Biochemist: A tyrosine sits near two histidines on a helix of our target, a bacterial DinB-like domain-containing protein. We start with a 63-residue helical minibinder against that site.

Target: MTIRPIRPKSRSSRLDNSVATEPPTEASVSPELITLNKMIDQAFDHKSWHGTNLKGSIKGITAREAAWRPNREGHNIWEIVVHSAYWKYAVVRRLLSEKRGSFPIKGSNWFVRPSAGMSEAEWKTDLRLLLDLHAKLKRVISELTSKDLAMIAPGSKVRNVDLLTGIAAHDLYHAGQIQLLKRLHSSSGKLPV

Starting binder: GKETRKRLLKLIAILMRFQDKFMDKFMDGKPTDESFRALAFLNELIAALVKQLEEEEEEEDDS

Co-folded model of the target and the binder:
Amino acid sequence: MTIRPIRPKSRSSRLDNSVATEPPTEASVSPELITLNKMIDQAFDHKSWHGTNLKGSIKGITAREAAWRPNREGHNIWEIVVHSAYWKYAVVRRLLSEKRGSFPIKGSNWFVRPSAGMSEAEWKTDLRLLLDLHAKLKRVISELTSKDLAMIAPGSKVRNVDLLTGIAAHDLYHAGQIQLLKRLHSSSGKLPV
Amino acid sequence: GKETRKRLLKLIAILMRFQDKFMDKFMDGKPTDESFRALAFLNELIAALVKQLEEEEEEEDDS
Repeated sequence: MTIRPIRPKSRSSRLDNSVATEPPTEASVSPELITLNKMIDQAFDHKSWHGTNLKGSIKGITAREAAWRPNREGHNIWEIVVHSAYWKYAVVRRLLSEKRGSFPIKGSNWFVRPSAGMSEAEWKTDLRLLLDLHAKLKRVISELTSKDLAMIAPGSKVRNVDLLTGIAAHDLYHAGQIQLLKRLHSSSGKLPV
Repeated sequence: GKETRKRLLKLIAILMRFQDKFMDKFMDGKPTDESFRALAFLNELIAALVKQLEEEEEEEDDS
């Protein structure tokens, strides 16, 4: 789906240029978007100098480990994963100027997990939700122009560029929390309760 | 011992909930210098508590 008004309809004949192997010109891809894409990629599933990213932090985690919490007051890894999926949905919704209500889990922001038993199938479904929403976010970003970055979408309090820097920071921040929870869980397993 | 470890885990969990609430505000608004300082303080405090927790475990392993 083409995002209105992300792509200019009247581009110069340069867009019809047969030089298909060359990268997009500066008129088609802004340096801001290149940097934002790199930040978002590295925060979620690409290698970076800081090492951790959100997808990497949850690799190999079982439903049992994801459900563990250090105390009843805290969130567990599973809840952080669904919360992260929700914010990718929320950013996508704002970028597309869509109404609320299409997130597949009832509620907003934080969701109690596990919702029924500690099921590997439920855990994998929630992981897939995060991955699908991130992929959708990347598709939406690929249609943005530099003009779109300065806009404030209806229902948003910040510019689109701020949503994009924010979602990258959000992924990294929660990746750090997940690594901490994994470390705390490993420590708790050394001593009988 | 076990009671100290339980208290440390509770404090870390509560501080992480504050981090989450603070992070939610960043997603809805622009960060400020005060906001950045608050997150830095929470990170430092959590790091200190984790270090104390790990020192408690090392002492138990040595006994």

Structural biologist: That tyrosine is the target's Y173. All structures and outcomes here are computed, and none has been tested experimentally.

Biochemist: What about L9→V + M16→Q + E60→S? On the binder's first helix, L9 touches the target's P70 and L184, and M16 its Q177, L180 and L181. E60 has no lasting partner.

Structural biologist: This is predicted to diminish binding sharply, leaving no reliable placement. Shrinking one nonpolar side chain and making another polar probably weakens the hydrophobic contact.

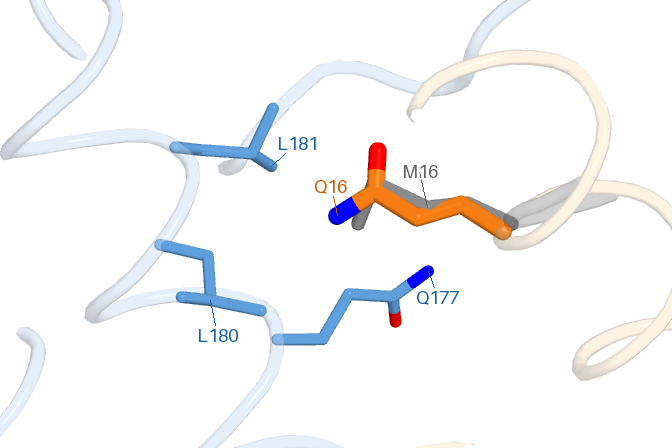
Binder M16→Q near target Q177, L180 and L181, with the old side chain gray, the new orange and target residues blue. In every panel, a dashed line is a polar contact in that particular model; the text counts only contacts that most of the models share.

Biochemist: And R5→I + Q19→S + E57→V? R5 touches the target's S188, Q19 hydrogen-bonds to its Y173 and Q177, and E57, on the second helix, to its S187.

Structural biologist: Predicted binding diminishes greatly. The binder's position becomes uncertain, so contacts cannot identify the cause.

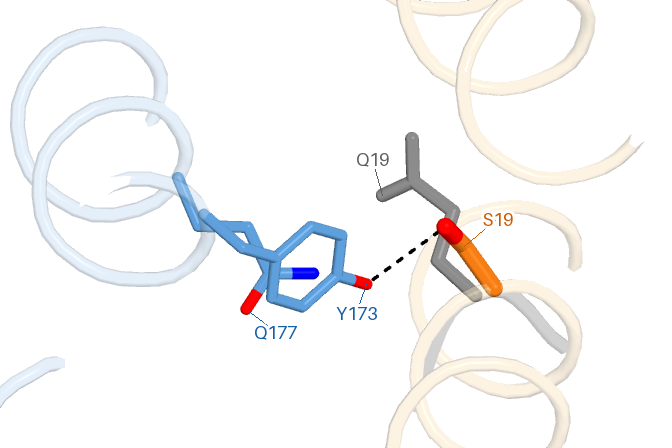
Binder Q19→S near target Y173 and Q177.

Biochemist: M27→I + D28→F + E57→K? M27 lies against the target's W87, G166, I167 and H170, D28 forms a salt bridge with its R94, and E57 meets its S187.

Structural biologist: Binding is predicted to hold steady. F28 takes over M27's former partners, while I27 meets the target's G166, A169 and H170, and K57 still touches its S187. Nonpolar contact may offset lost polar bonds. The starting sequence remains the working design.

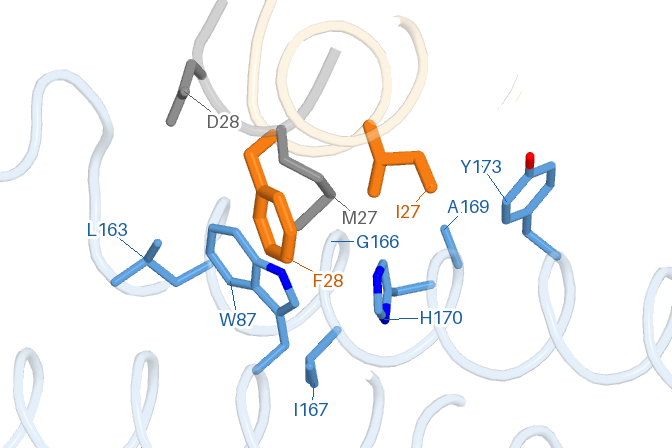
Binder M27→I + D28→F near target W87, G166, I167 and H170, with the old binder laid onto the new pose.

Biochemist: R5→I + A13→M + Q19→S? Besides R5 and Q19, this alters A13, which grazes the target's P70, N71 and G74.

Structural biologist: The set is predicted to diminish binding heavily, with no dependable pose. R5→I and Q19→S recur from an earlier loss, but neither is isolated.

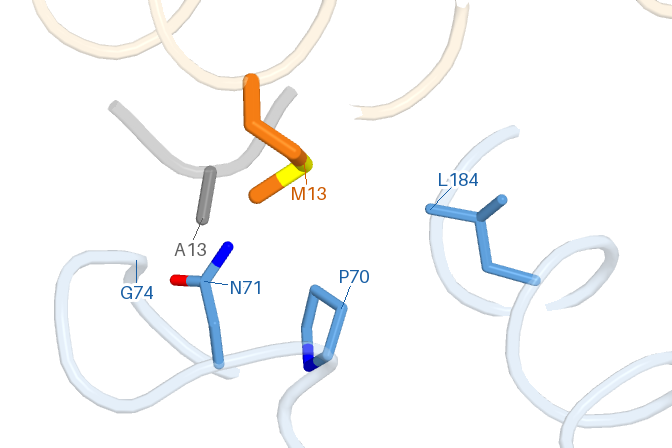
Binder A13→M near target P70, N71 and G74.

Biochemist: Q19→E + D24→I + E54→L? Q19 bonds to the target's Y173 and Q177, D24 to its N109, and E54 pairs with its R183.

Structural biologist: Expect binding to diminish steeply. No clear pose emerges, perhaps because isoleucine and leucine cannot make those polar bonds.

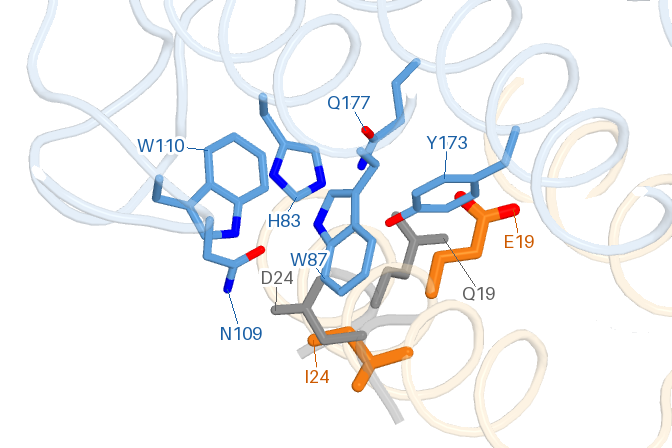
Binder Q19→E + D24→I near target N109, W110, Y173 and Q177.

Biochemist: R5→E + R17→H + L39→F? R5 meets the target's S188, R17 bonds to its E73 backbone beside G74 and H75, and second-helix L39 touches its Y173.

Structural biologist: Again, predicted binding diminishes greatly, without a trustworthy placement. Removing both arginines makes the binder more negative, which might not suit the target's acidic E73.

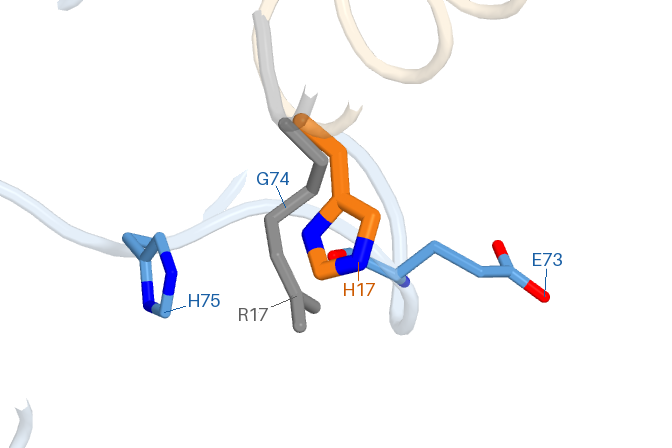
Binder R17→H near target E73, G74 and H75.

Biochemist: L9→F + Q19→R + N43→D? L9 rests against the target's P70 and L184, Q19 bonds to its Y173 and Q177, and N43 brushes Y173.

Structural biologist: These are predicted to diminish binding severely. The pose is unresolved, so crowding by the larger side chains is only a guess.

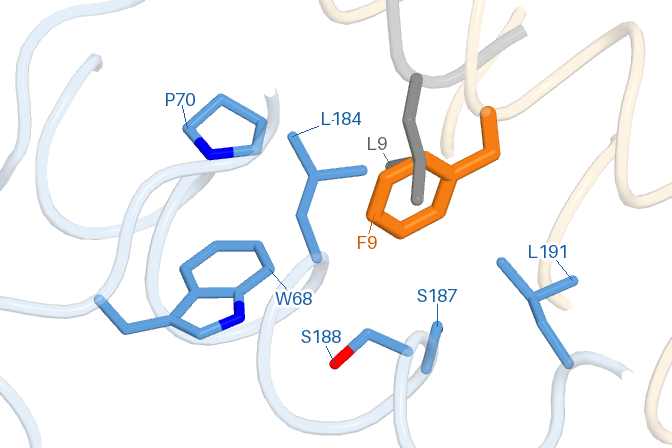
Binder L9→F near target P70 and L184.

Biochemist: R5→Q + D28→G + E60→Q? R5 touches the target's S188, D28 pairs with its R94, and E60 is free.

Structural biologist: Modelled binding diminishes markedly. Q5 meets the target's L191, G28 only skims its K157, and Q60 stays free. Glycine forfeits the salt bridge without adding nonpolar contact, though losing R5 could also matter.

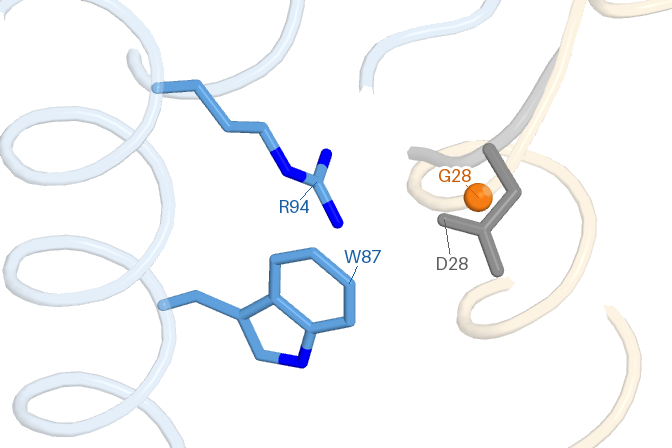
Binder D28→G near target W87 and R94.

Biochemist: K30→H + E54→Q + D61→Q? K30, in the binder's loop, grazes the target's V158, E54 pairs with its R183, and D61 has no steady partner.

Structural biologist: Binding is predicted to stay about level. H30 brushes the target's K157 and Q54 merely skims its R183, suggesting that salt bridge is dispensable.

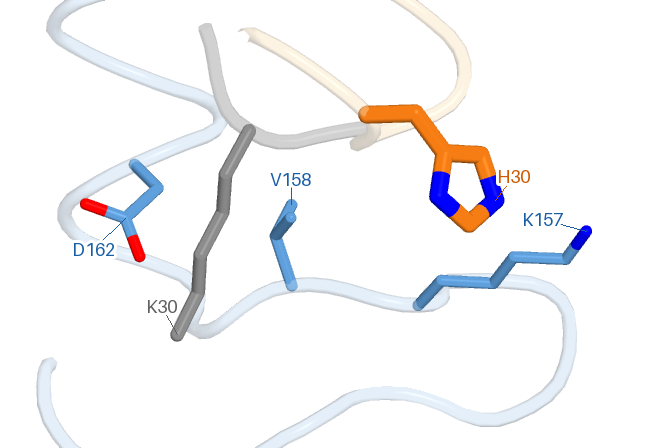
Binder K30→H near target K157, V158 and D162.

Biochemist: D24→W + K30→M + V50→I? D24 bonds to the target's N109, while K30 lightly touches its V158, and V50 its L180 and R183.

Structural biologist: The combination is predicted to diminish binding substantially, with no settled pose. Tryptophan may be too bulky for aspartate's polar niche.

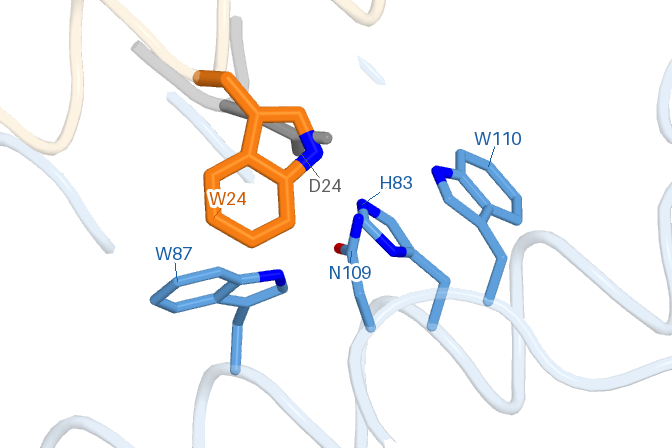
Binder D24→W near target W87, N109 and W110.

Biochemist: R17→M + G29→E + D61→N? R17 bonds to the target's E73 backbone, loop residue G29 brushes its V158, and D61 is free.

Structural biologist: Little change in binding is predicted. M17 lies against the target's E73 and G74, perhaps compensating for the lost hydrogen bond, and E29 grazes its K157 and V158. We keep the working design.

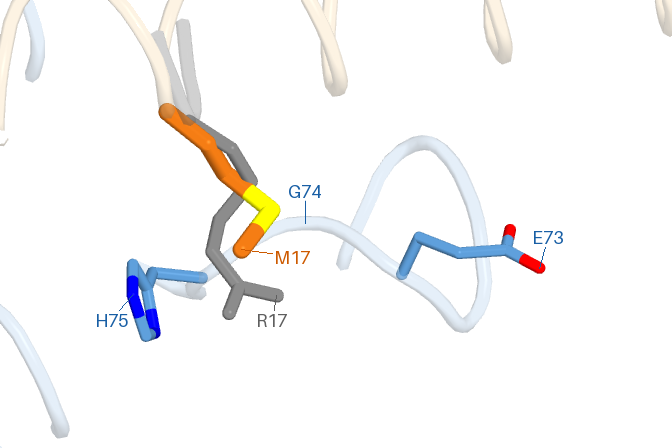
Binder R17→M near target E73, G74 and H75.

Biochemist: R5→I + L39→F + E57→V? The old residues touch the target's S188, Y173 and S187, respectively.

Structural biologist: Predicted binding diminishes by a wide margin. I5 and V57 meet the target's L191, and F39 its Y173. The binder's Q19 loses its hydrogen bonds, while its D20 now bonds to Y173. Those nonpolar contacts apparently cannot replace the polar ones lost.

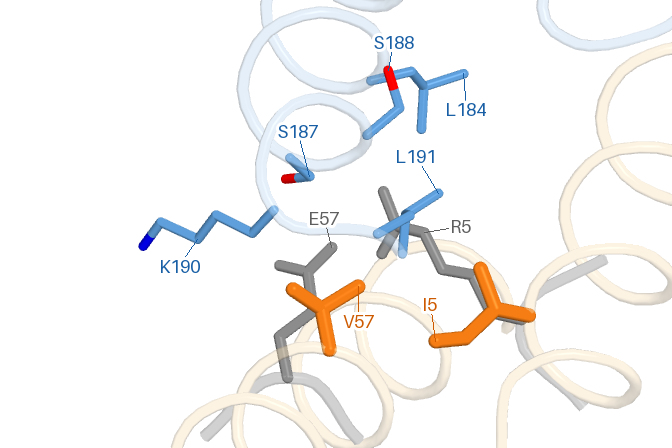
Binder E57→V + R5→I near target S187, S188 and L191.

Biochemist: A13→M + Q19→S + L53→V? A13 skims the target's P70, N71 and G74, Q19 bonds to its Y173 and Q177, and L53 grazes its L184.

Structural biologist: This is predicted to boost binding and becomes the working design. M13 reaches the target's P70, N71, E73, G74 and L181, plausibly filling space alanine leaves empty. The binder's S19 and D20 both hydrogen-bond to the target's Y173, and V53 touches its L184. The earlier design with M13 and S19 had R5→I instead of L53→V, so keeping R5, gaining V53, or both makes the difference.

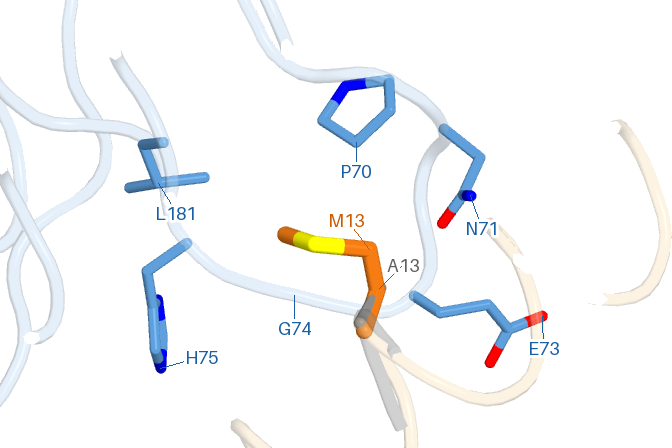
Binder A13→M near target P70, N71, E73, G74 and L181.

Biochemist: On that background, D20→N + D28→E + L39→F? D20 touches the target's W110 and bonds to its Y173 and Q177, D28 pairs with its R94, and L39 now only brushes Y173.

Structural biologist: These are also predicted to boost binding, and we carry them forward. N20 preserves aspartate's contacts without the charge. The longer E28 keeps the salt bridge and reaches the target's W87, F39 rests against its Y173, and the binder's K30 pairs with the target's D162. Better reach and less charge at the interface may help, but no substitution earns credit alone.

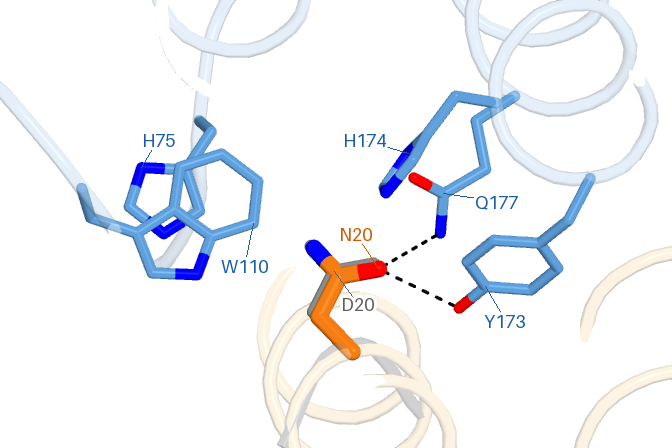
Binder D20→N near target W110, Y173 and Q177.

Biochemist: M16→T + D24→I + E28→R? M16 touches the target's Q177, D24 bonds to its N109, and E28 meets its W87 and R94.

Structural biologist: Against the new working design, this is predicted to diminish binding drastically, leaving no credible pose. R28 would likely repel the target's R94, and every design altering M16 or D24 has fared badly.

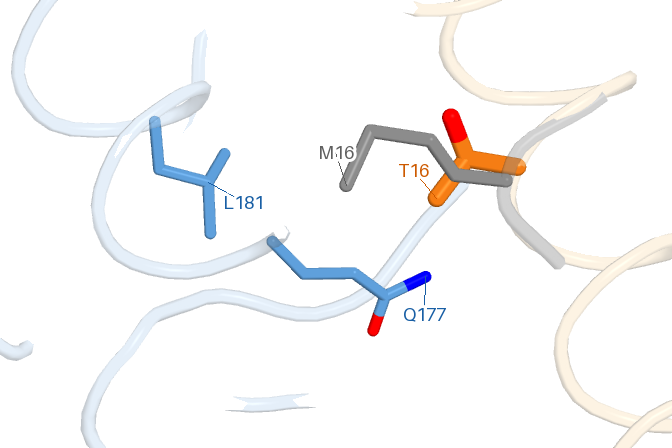
Binder M16→T near target Q177 and L181, with the variant laid onto the earlier design's pose.

Biochemist: Which design is best overall?

Structural biologist: The working design, with A13→M + Q19→S + D20→N + D28→E + L39→F + L53→V. Its interface is confidently predicted.

Final binder: GKETRKRLLKLIMILMRFSNKFMDKFMEGKPTDESFRAFAFLNELIAALVKQVEEEEEEEDDS

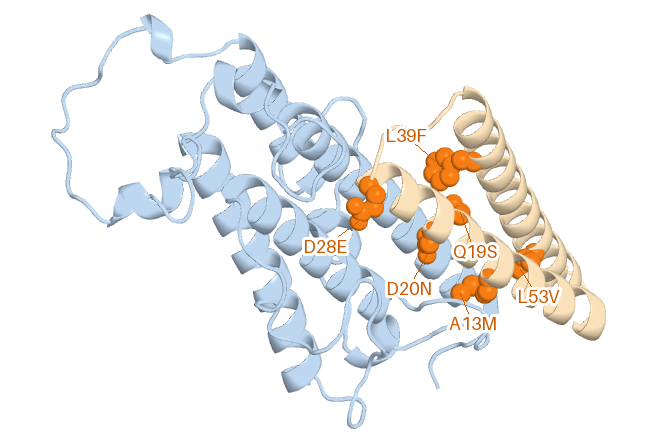
The final complex, with target pale blue, binder pale orange and side chains differing from the start as orange spheres.

Biochemist: So what does this target want?

Structural biologist: The predictions favor a first helix with nonpolar L9, I12, M13 and M16 along the target's surface from P70 to Q177, L181 and L184, and M27 against its W87 and H170. Around the target's Y173, they favor the small hydrogen-bonding S19 and N20, with aromatic F39 alongside. Binder D24 suits the target's N109, and E28 its R94 and W87. The binder's R17 and E54 appear more negotiable.

Since substitutions always come in groups, the cautions are tentative. Avoid replacing the binder's L9 or M16, or its R5, although that arginine ends without a steady contact. Also avoid charge at binder position 19, large hydrophobic residues at 24, and glycine or arginine at 28.